Scientist: The target is the cAMP-binding domain of a CRP-type protein, or of a regulatory subunit of cAMP-dependent protein kinases, from Dyadobacter.
Target sequence: MTEFFALLSNSGQVEQDSKLWEDLTKSTRLTYLNEHETILVADTHQEYIYFIVQGCIRSFFKRADGAETTCWFFGNGDMVFSESSLLYKQPSQLSMQATCPTKAYRISTQNFEQITGAYPEFRQVCLRLQANYHLRNFEHNQVLLRLPRASRFNMFLIQNPRIIGQAKEKDIANFLHMHPNSFSALKRDSMQR
Starting binder: MEFPFNNKDEARQFHELLLEHPRFLDPWLEEVGFGPDDELSISLDIPSPDNATVTISVKKKGR

Predicted structure:
């Protein structure tokens, strides 16, 4: 729970010996996800909210031709949620899976809603984590719209300094809207420097 | 970190986006342990139209 407290304290005011902290301690569990373990299947409801301590979870969907489109990589300190499931009570538009061995705290969606309903300070922390996700997603769209491939690669490594080896290169390339061969060439060029 | 470019306009675009969105650096700053007394530098060097570098560095307040 110390690691979970540190994660929450970076995003808002949470007192370690508070009533909120007691309820969180009872309702959250440390979990270890295997590489490629699916935690949310598209067209189902999200059962658990995850807070990543160490690792990587991606969101994605399958296109009509069966190819996957990677929408996001969640990393250390991120709250992992599906907007359609959490906010709109609809089946998730996206699947989610761990891309590497992942250490996270999880809370059932039901308990999450009870605690955010009861504790304004926890609700504010979670809103800041959600706002950070949306801001980063908007900024990723700026990268895709404004930068050529080599610059997208460089910006991605700045934003994700540990991602190489934590996710499949084809999924990273897809997230950057480039062919895997282009990604591999850029990676090789970066290693020569 | 240094990022070489063979096109000055691409280097300017990259540098401009970093300045407009300083939060892009937050994951890297966390990784390197950026503190309140540390200095962040983002510089653009263009010795020729075909050779440019964007440099991102942190000067730690060291002992």
């Amino acid at each position: 729970m110390t690691e979970f407290f540190a994660l929450l304290s970076n995003s808002g005011q949470v007192e370690q010996d508070s009533k909120l902290w007691e309820d969180l301690t009872k309702s959250t569990r440390l979990t270890y996800l295997n590489e490629h373990e699916t935690i949310l299947v598209a067209d189902t409801h999200q059962e658990y909210i995850y807070f990543i301590v160490q690792g990587c979870i991606r969101s994605f969907f399958k296109r009509a031709d069966g190819a996957e489109t990677t929408c996001w990589f969640f990393g250390n300190g991120d709250m992992v949620f599906s907007e359609s499931s959490l906010l709109y009570k609809q089946p998730s538009q996206l699947s989610m899976q761990a891309t590497c061995p992942t250490k996270a705290y999880r809370i059932s969606t039901q308990n999450f809603e009870q605690i955010t309903g009861a504790y304004p300070e926890f609700r504010q922390v979670c809103l800041r984590l959600q706002a950070n996700y949306h801001l980063r997603n908007f900024e990723h769209n700026q990268v895709l719209l404004r930068l050529p491939r080599a610059s997208r690669f460089n910006m991605f490594l700045i934003q994700n300094p540990r991602i190489i080896g934590q996710a499949k290169e084809k999924d990273i390339a897809n997230f950057l809207h480039m062919h895997p061969n282009s990604f591999s060439a850029l990676k090789r060029d970066s290693m020569q420097r | 970190m240094e990022f070489p470019f063979n096109n000055k306009d691409e280097a300017r675009q990259f540098h401009e986006l970093l300045l407009e969105h300083p939060r892009f650096l937050d994951p890297w700053l966390e990784e390197v342990g950026f503190g309140p007394d540390d200095e962040l530098s983002i510089s653009l060097d263009i010795p020729s139209p075909d050779n440019a570098t964007v440099t991102i560095s942190v000067k730690k307040k060291g002992r």
The structures are computer models, and whether each change helps or hurts binding is likewise a computed prediction that no experiment has confirmed. In the first step, the binder's helix 1 changes from E to V at position 20, and its helix 2 from P to L at position 27. What happens?

Colleague: The modelled interaction is about as strong as before, so the running best stays as it is. In the starting design, the binder's E20 forms a salt bridge with the target's R146, and V20 makes no steady contact in its place. P27 packs against the target's Q159, whereas L27 shifts to P161. Losing a charge pair without a clear penalty suggests that this one contributes little, or that the change at 27 offsets it. The pair of changes can't tell us which.

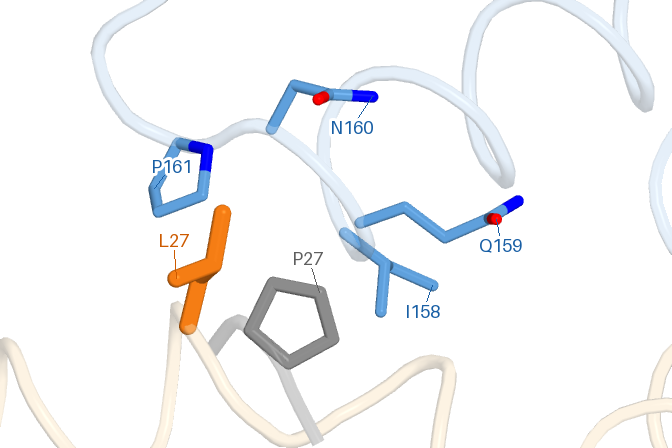
Close-up of P to L at position 27, with the old side chain in gray, the new one in orange and the target's I158, Q159, N160 and P161 in blue. Dashes in these pictures mark polar contacts in a single prediction; the discussion ignores those that don't recur across predictions.

Scientist: Next, two changes in helix 2 of the binder: F to H at position 24 and P to F at position 27.

Colleague: No clear predicted gain or loss, and neither change is kept. F24 sits against the target's E139, V143, M155 and Q159. H24 gives up V143 but keeps the other three and adds a hydrogen bond to Q159. F27 leaves Q159 for P161 and R162, while the binder's E31 loses its packing on those same two residues. H is still aromatic but more polar, so it plausibly trades some greasy contact for the hydrogen bond.

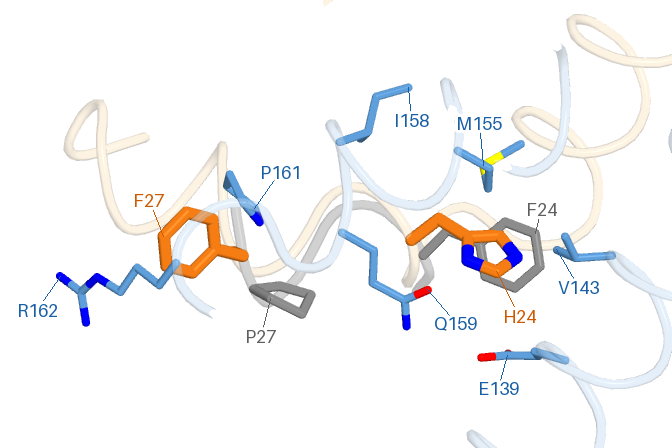
Close-up of F to H at position 24 and P to F at position 27, with target residues including E139, M155, Q159, P161 and R162.

Scientist: Now helix 1 of the binder, with E to I at position 10 and L to E at position 18. One negative charge goes and another arrives.

Colleague: A predicted loss, so both changes are dropped. Before them, E10 lies against the target's P148 and L18 against its M155. Afterwards the model no longer places the binder with confidence, so there are no new contacts to read. A charged side chain facing greasy M155 is a likely weak point, though the change at 10 comes with it and may share the blame.

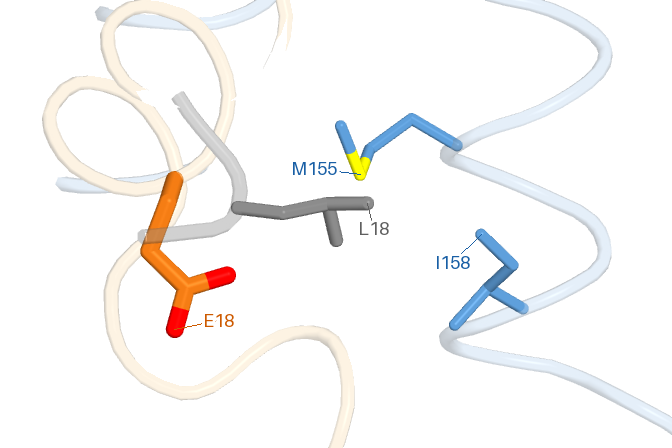
Close-up of L to E at position 18, laid onto the earlier design's pose, with the target's M155 and I158.

Scientist: The next step pairs F to L at position 3, in the binder's first strand, with H to V at position 21, in the loop after helix 1.

Colleague: The modelled interaction gets weaker, and the running best is unchanged. F3 packs on the target's N154 and I158, and H21 on its E139. The variant has no reliable predicted placement, so what replaces those contacts is unknown. V can't offer E139 any polar or charged partner, which may matter, but the step doesn't separate that from the loss of the ring at 3.

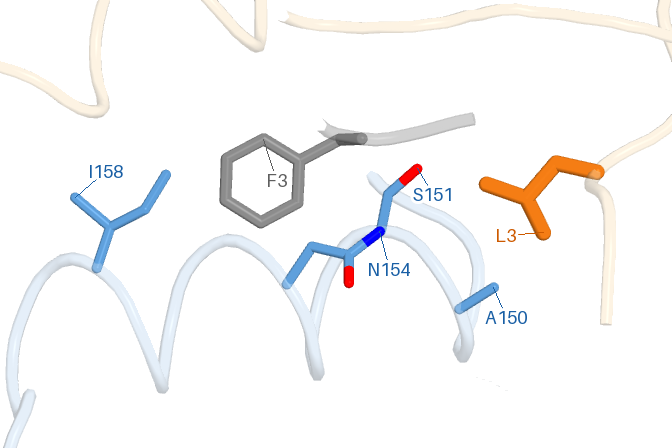
Close-up of F to L at position 3, laid onto the earlier design's pose, with the target's A150, S151, N154 and I158.

Scientist: What about F to L at position 14, in the middle of helix 1, together with P to F at position 27?

Colleague: Another predicted loss, and neither change is carried forward. F14 reaches four target residues: S151, N154, M155 and I158. P27 touches only Q159. The model can't settle on a pose for the variant. L is greasy but smaller than F and has no ring, so it may fill the space among those four residues less well. F27 also appears in the second step, without a clear penalty there, which makes position 14 the likelier culprit but doesn't prove it.

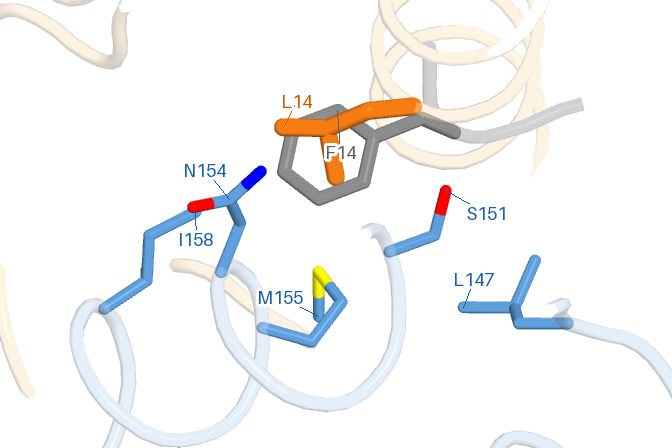
Close-up of F to L at position 14, with the target's L147, S151, N154, M155 and I158.

Scientist: Position 14 changes again, this time from F to N, along with F to V at position 3.

Colleague: The prediction is weaker binding, and the running best stands. Both original rings pack on the target's N154 and I158, and F14 also covers S151 and M155. The model offers no dependable pose with N14 and V3. Both new side chains are smaller, and N is polar too, so less greasy surface is available for M155 and I158. The two positions change together, so their shares of the loss can't be split.

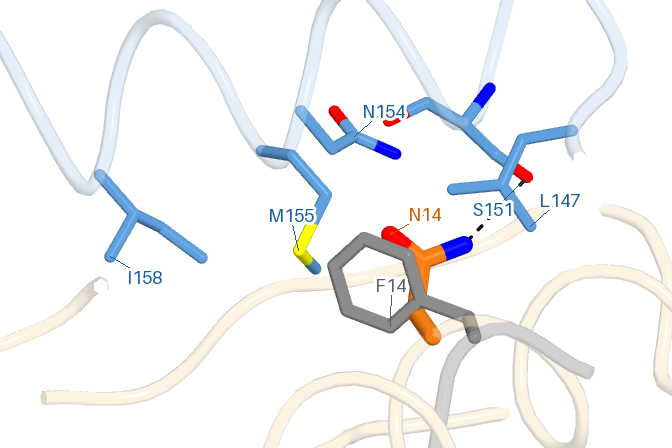
Close-up of F to N at position 14, with target residues including S151, N154, M155 and I158.

Scientist: Then H to L at position 21 and F to L at position 24, so two leucines go in near the target's E139.

Colleague: The modelled interaction weakens, and both changes are set aside. H21 packs on E139, and F24 on E139, V143, M155 and Q159. Once more the predicted placement is too uncertain to show new contacts. L21, like V21 earlier, has nothing polar to offer the acidic E139. That is a possible reason, but F24 changes in the same step.

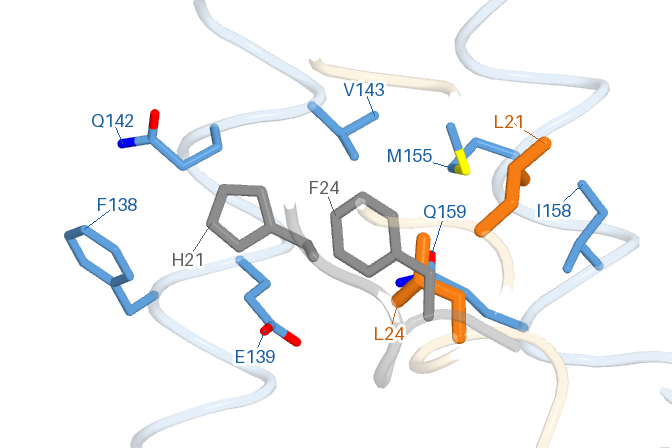
Close-up of H to L at position 21 and F to L at position 24, laid onto the earlier design's pose, with target residues including E139, V143, M155 and Q159.

Scientist: The next step takes P to Q at position 4, in the first strand, and E to L at position 10, in helix 1.

Colleague: Roughly no change in predicted binding, so the running best is kept. P4 packs on the target's R193, and Q4 finds no steady partner. L10 still packs on P148, just as E10 does. Elsewhere, the binder's L25 and the backbone of W28 pick up contacts with I158, while F24 lets go of Q159. P148 is nonpolar, so it's reasonable that a greasy L serves there as well as E.

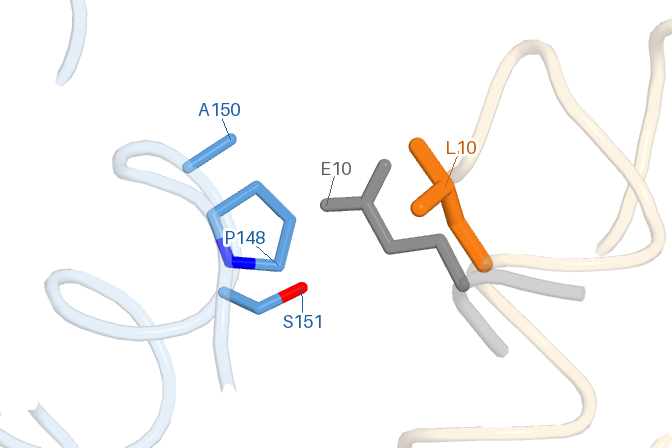
Close-up of E to L at position 10, with the target's P148, A150 and S151.

Scientist: Now R to Y at position 23, at the start of helix 2, and I to V at position 56, in the third strand.

Colleague: A predicted loss, and neither is retained. R23 packs on the target's L135 and I56 on its I158. The model loses a confident placement, so the fate of those contacts is unclear. V is slightly shorter than I and may reach I158 less well, but R23Y could equally be responsible.

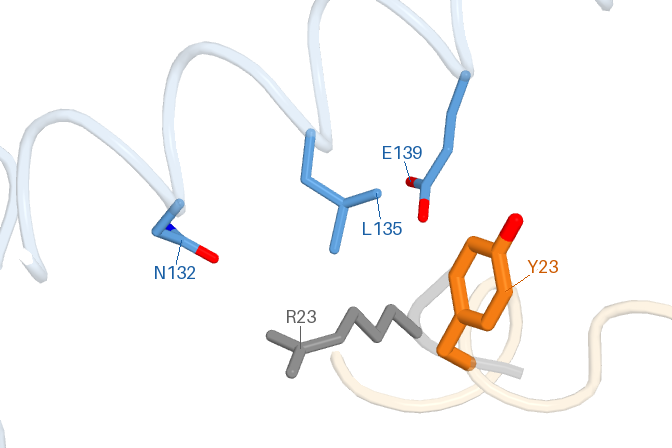
Close-up of R to Y at position 23, with the target's N132, L135 and E139.

Scientist: Two changes seen before now come together: F to L at position 3 and F to L at position 24.

Colleague: A predicted gain, and both changes are carried forward into a new running best. L3 keeps its packing on the target's N154 but gives up I158. L24 holds all four of F24's partners: E139, V143, M155 and Q159. F14 adds L147, while L17, E31 and I56 each lose a contact. The smaller L evidently still reaches the greasy patch at V143 and M155, but the contacts don't explain why the total improves. Each change also appears in an earlier losing step beside a greasy replacement for H21, so the partner seems to matter.

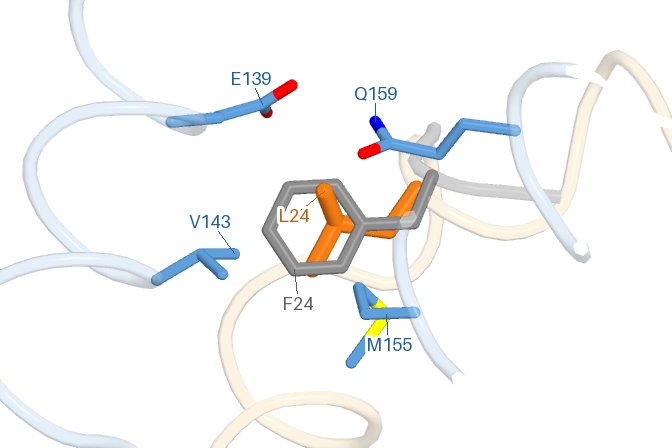
Close-up of F to L at position 24, with the target's E139, V143, M155 and Q159.

Scientist: From that new running best, P to R at position 4 and N to K at position 6 add two positive charges near the binder's start.

Colleague: Predicted binding barely moves, and the running best stays. P4 packs on the target's R193, but R4 makes no steady contact. N6 has none before the change, and K6 has none after it. Positive side chains have no charge attraction to R193, which may be why neither settles there. L24 also loses its contact with Q159.

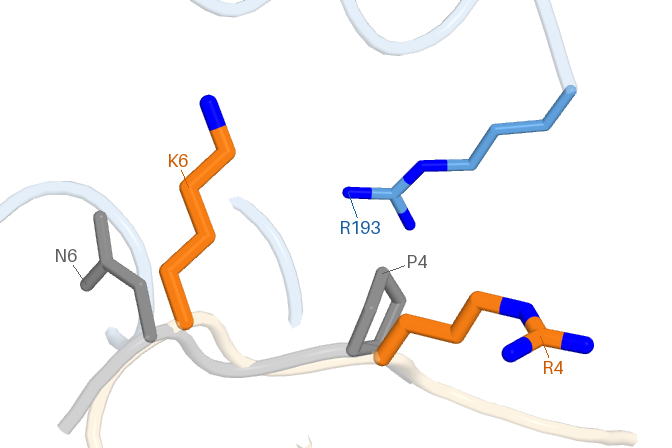
Close-up of P to R at position 4 and N to K at position 6, with the target's R193.

Scientist: Back to helix 1, with F to Y at position 14 and L to F at position 18. Both new side chains are aromatic.

Colleague: A large predicted loss, so neither is kept. In the running best, F14 packs on the target's L147, S151, N154, M155 and I158, and L18 on M155. The variant's pose isn't trustworthy. Both replacements are bigger than what they replace, and this stretch may lack room for them. Y14 keeps the ring, so if position 14 is at fault, a ring alone isn't enough.

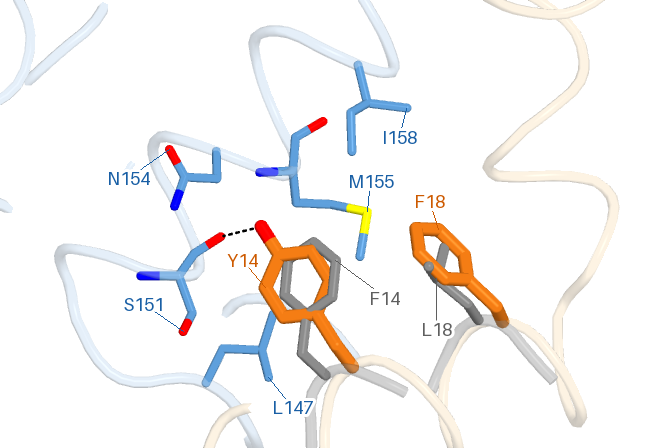
Close-up of F to Y at position 14 and L to F at position 18, with target residues including L147, S151, M155 and I158.

Scientist: Next come M to S at position 1, at the very start of the chain, and E to M at position 20, in helix 1.

Colleague: The modelled interaction gets weaker, and the running best is untouched. M1 packs on the target's I158, and E20 has its salt bridge with R146. No clear pose emerges for the variant. S is small and polar, a poor substitute for M against greasy I158. Losing the charge at 20 may add to that, although E to V there, in the first step, brings no clear penalty alongside its partner.

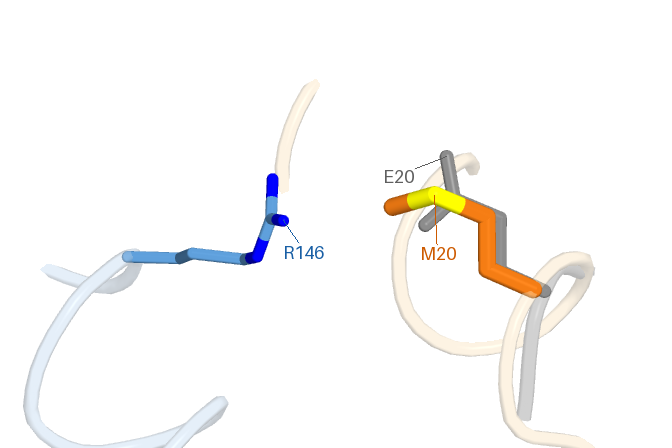
Close-up of E to M at position 20, with the target's R146.

Scientist: What do E to R at position 10 and L to A at position 17 do?

Colleague: They bring a large predicted loss, and both are discarded. E10 packs on the target's P148 and hydrogen-bonds to S151. L17 packs on Q142, V143, R146 and L147. The model has no firm placement for the variant. A is much smaller than L, so it probably leaves much of that four-residue contact unfilled. The reversed charge at 10 may contribute as well.

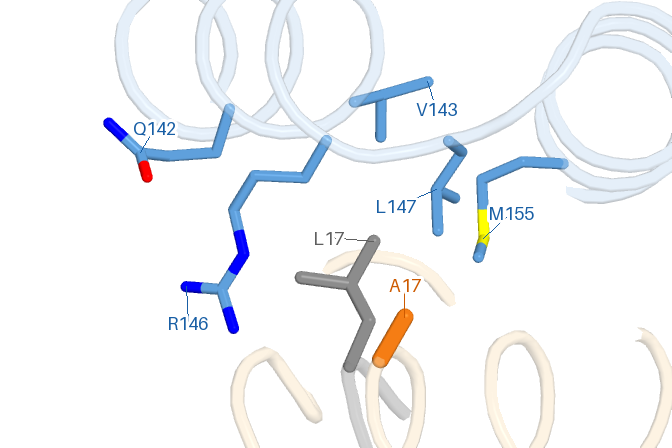
Close-up of L to A at position 17, with the target's Q142, V143, R146, L147 and M155.

Scientist: In helix 2, L to M at position 25 and E to I at position 31.

Colleague: Predicted binding drops, and the running best holds, even though the contacts look richer. M25 packs on the target's I158, which L25 only grazes. I31 packs on P161 and R162, and three other binder residues gain contacts. What disappears is the salt bridge between E31 and R162. That lost charge pair is the likeliest reason, since greasy contact with R162 doesn't replace it.

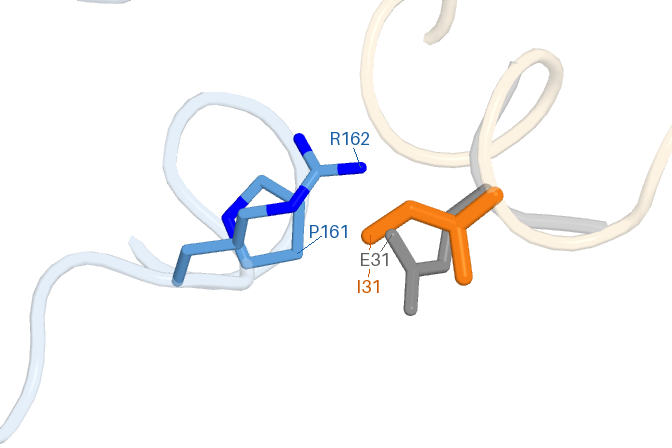
Close-up of E to I at position 31, with the target's P161 and R162.

Scientist: Now M to L at position 1 and F to V at position 14.

Colleague: A predicted loss, with neither change adopted. M1 packs on the target's I158, and F14 on the same five residues as before, L147 through I158. The variant can't be placed confidently. V is much smaller than F and has no ring, so it probably covers less of that surface. M1L may play a part too.

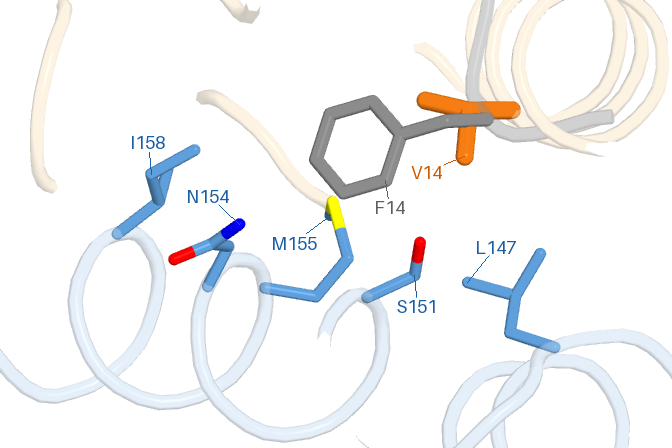
Close-up of F to V at position 14, with target residues including L147, S151, N154, M155 and I158.

Scientist: The next step has F to Y at position 5, in the first strand, and H to R at position 21, in the loop.

Colleague: A large predicted gain, and both changes go into the new running best. F5 hardly meets the target's S151. Y5 packs on A150 and N154 and hydrogen-bonds to S151 and N154. R21, by contrast, has only slight contact with E139, where H21 packed on both F138 and E139. Nearby, M1 moves from I158 to L157, P4 gains S190 and L18 gains I158. Y adds a polar hydroxyl to the ring, which suits polar S151 and N154. The contacts point to position 5, but R21 arrives in the same step, so the credit isn't settled.

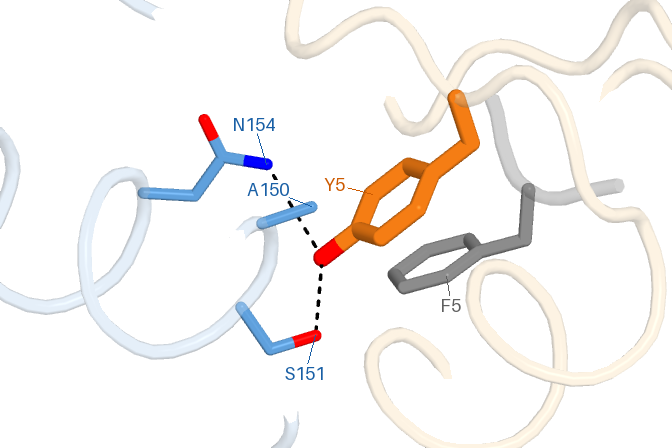
Close-up of F to Y at position 5, with the target's A150, S151 and N154.

Scientist: And from there, L to S at position 3 and L to F at position 24?

Colleague: The modelled interaction becomes far weaker, so the running best keeps both leucines. L3 packs on the target's N154. L24 packs on M155, and its backbone hydrogen-bonds to Q159. The variant has no convincing pose. S is smaller and more polar than L and probably packs less well at 3. F24 is what the starting design had, so returning to it may not suit the altered surroundings, but the step doesn't isolate either effect.

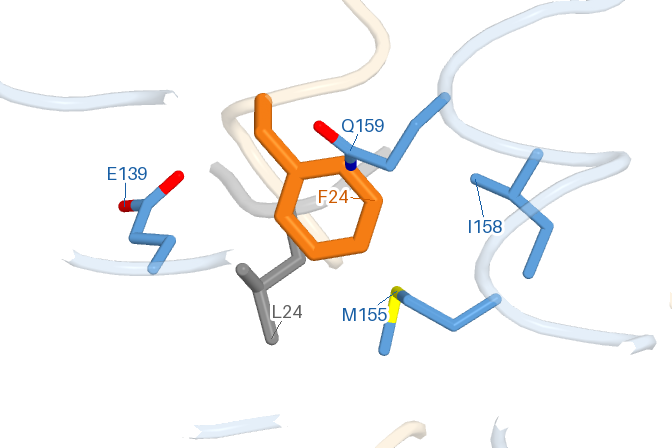
Close-up of L to F at position 24, laid onto the earlier design's pose, with the target's E139, M155, I158 and Q159.

Scientist: Which design comes out on top overall?

Colleague: The one with L3, Y5, R21 and L24, which has a large predicted gain over the start and a confidently modelled interface.
Final binder: MELPYNNKDEARQFHELLLERPRLLDPWLEEVGFGPDDELSISLDIPSPDNATVTISVKKKGR

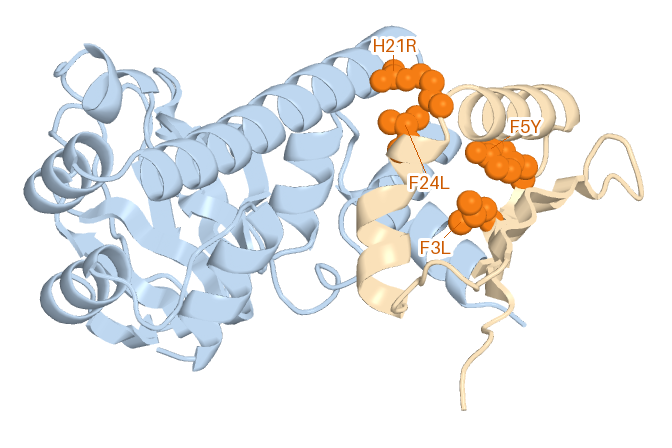
The whole final complex, with the target in pale blue, the binder in pale orange and the side chains that differ from the start as orange spheres.

Scientist: So what does this target want from a binder?

Colleague: The predictions favor a greasy core with a few well-placed polar contacts. F14 is the centerpiece, packing on the target's S151, N154, M155 and I158. L, N, V and Y there all come with losses, though always beside another change. Around it, L17 and L18 favor medium-sized greasy side chains: A at 17, and E or F at 18, appear only in losing steps. M1 and I56 also look worth keeping, on thinner evidence.

Position 24 accepts L, and H costs nothing clear, but the effect of F or L depends on what surrounds it. L at 3 does well beside L24, while V and S appear in losses. At position 5, Y is favored for its hydrogen bonds to S151 and N154. At 21, V and L accompany losses and R accompanies the large gain, so a polar or positive side chain near E139 looks safer.

E31 is best kept for its salt bridge with R162. The one at E20 seems less vital. Positions 4 and 10 tolerate some swaps, but R at 10 falls in a badly losing step. The main things to avoid, then, are shrinking the greasy core, putting charge into it, or trading away E31's charge for more greasy contact.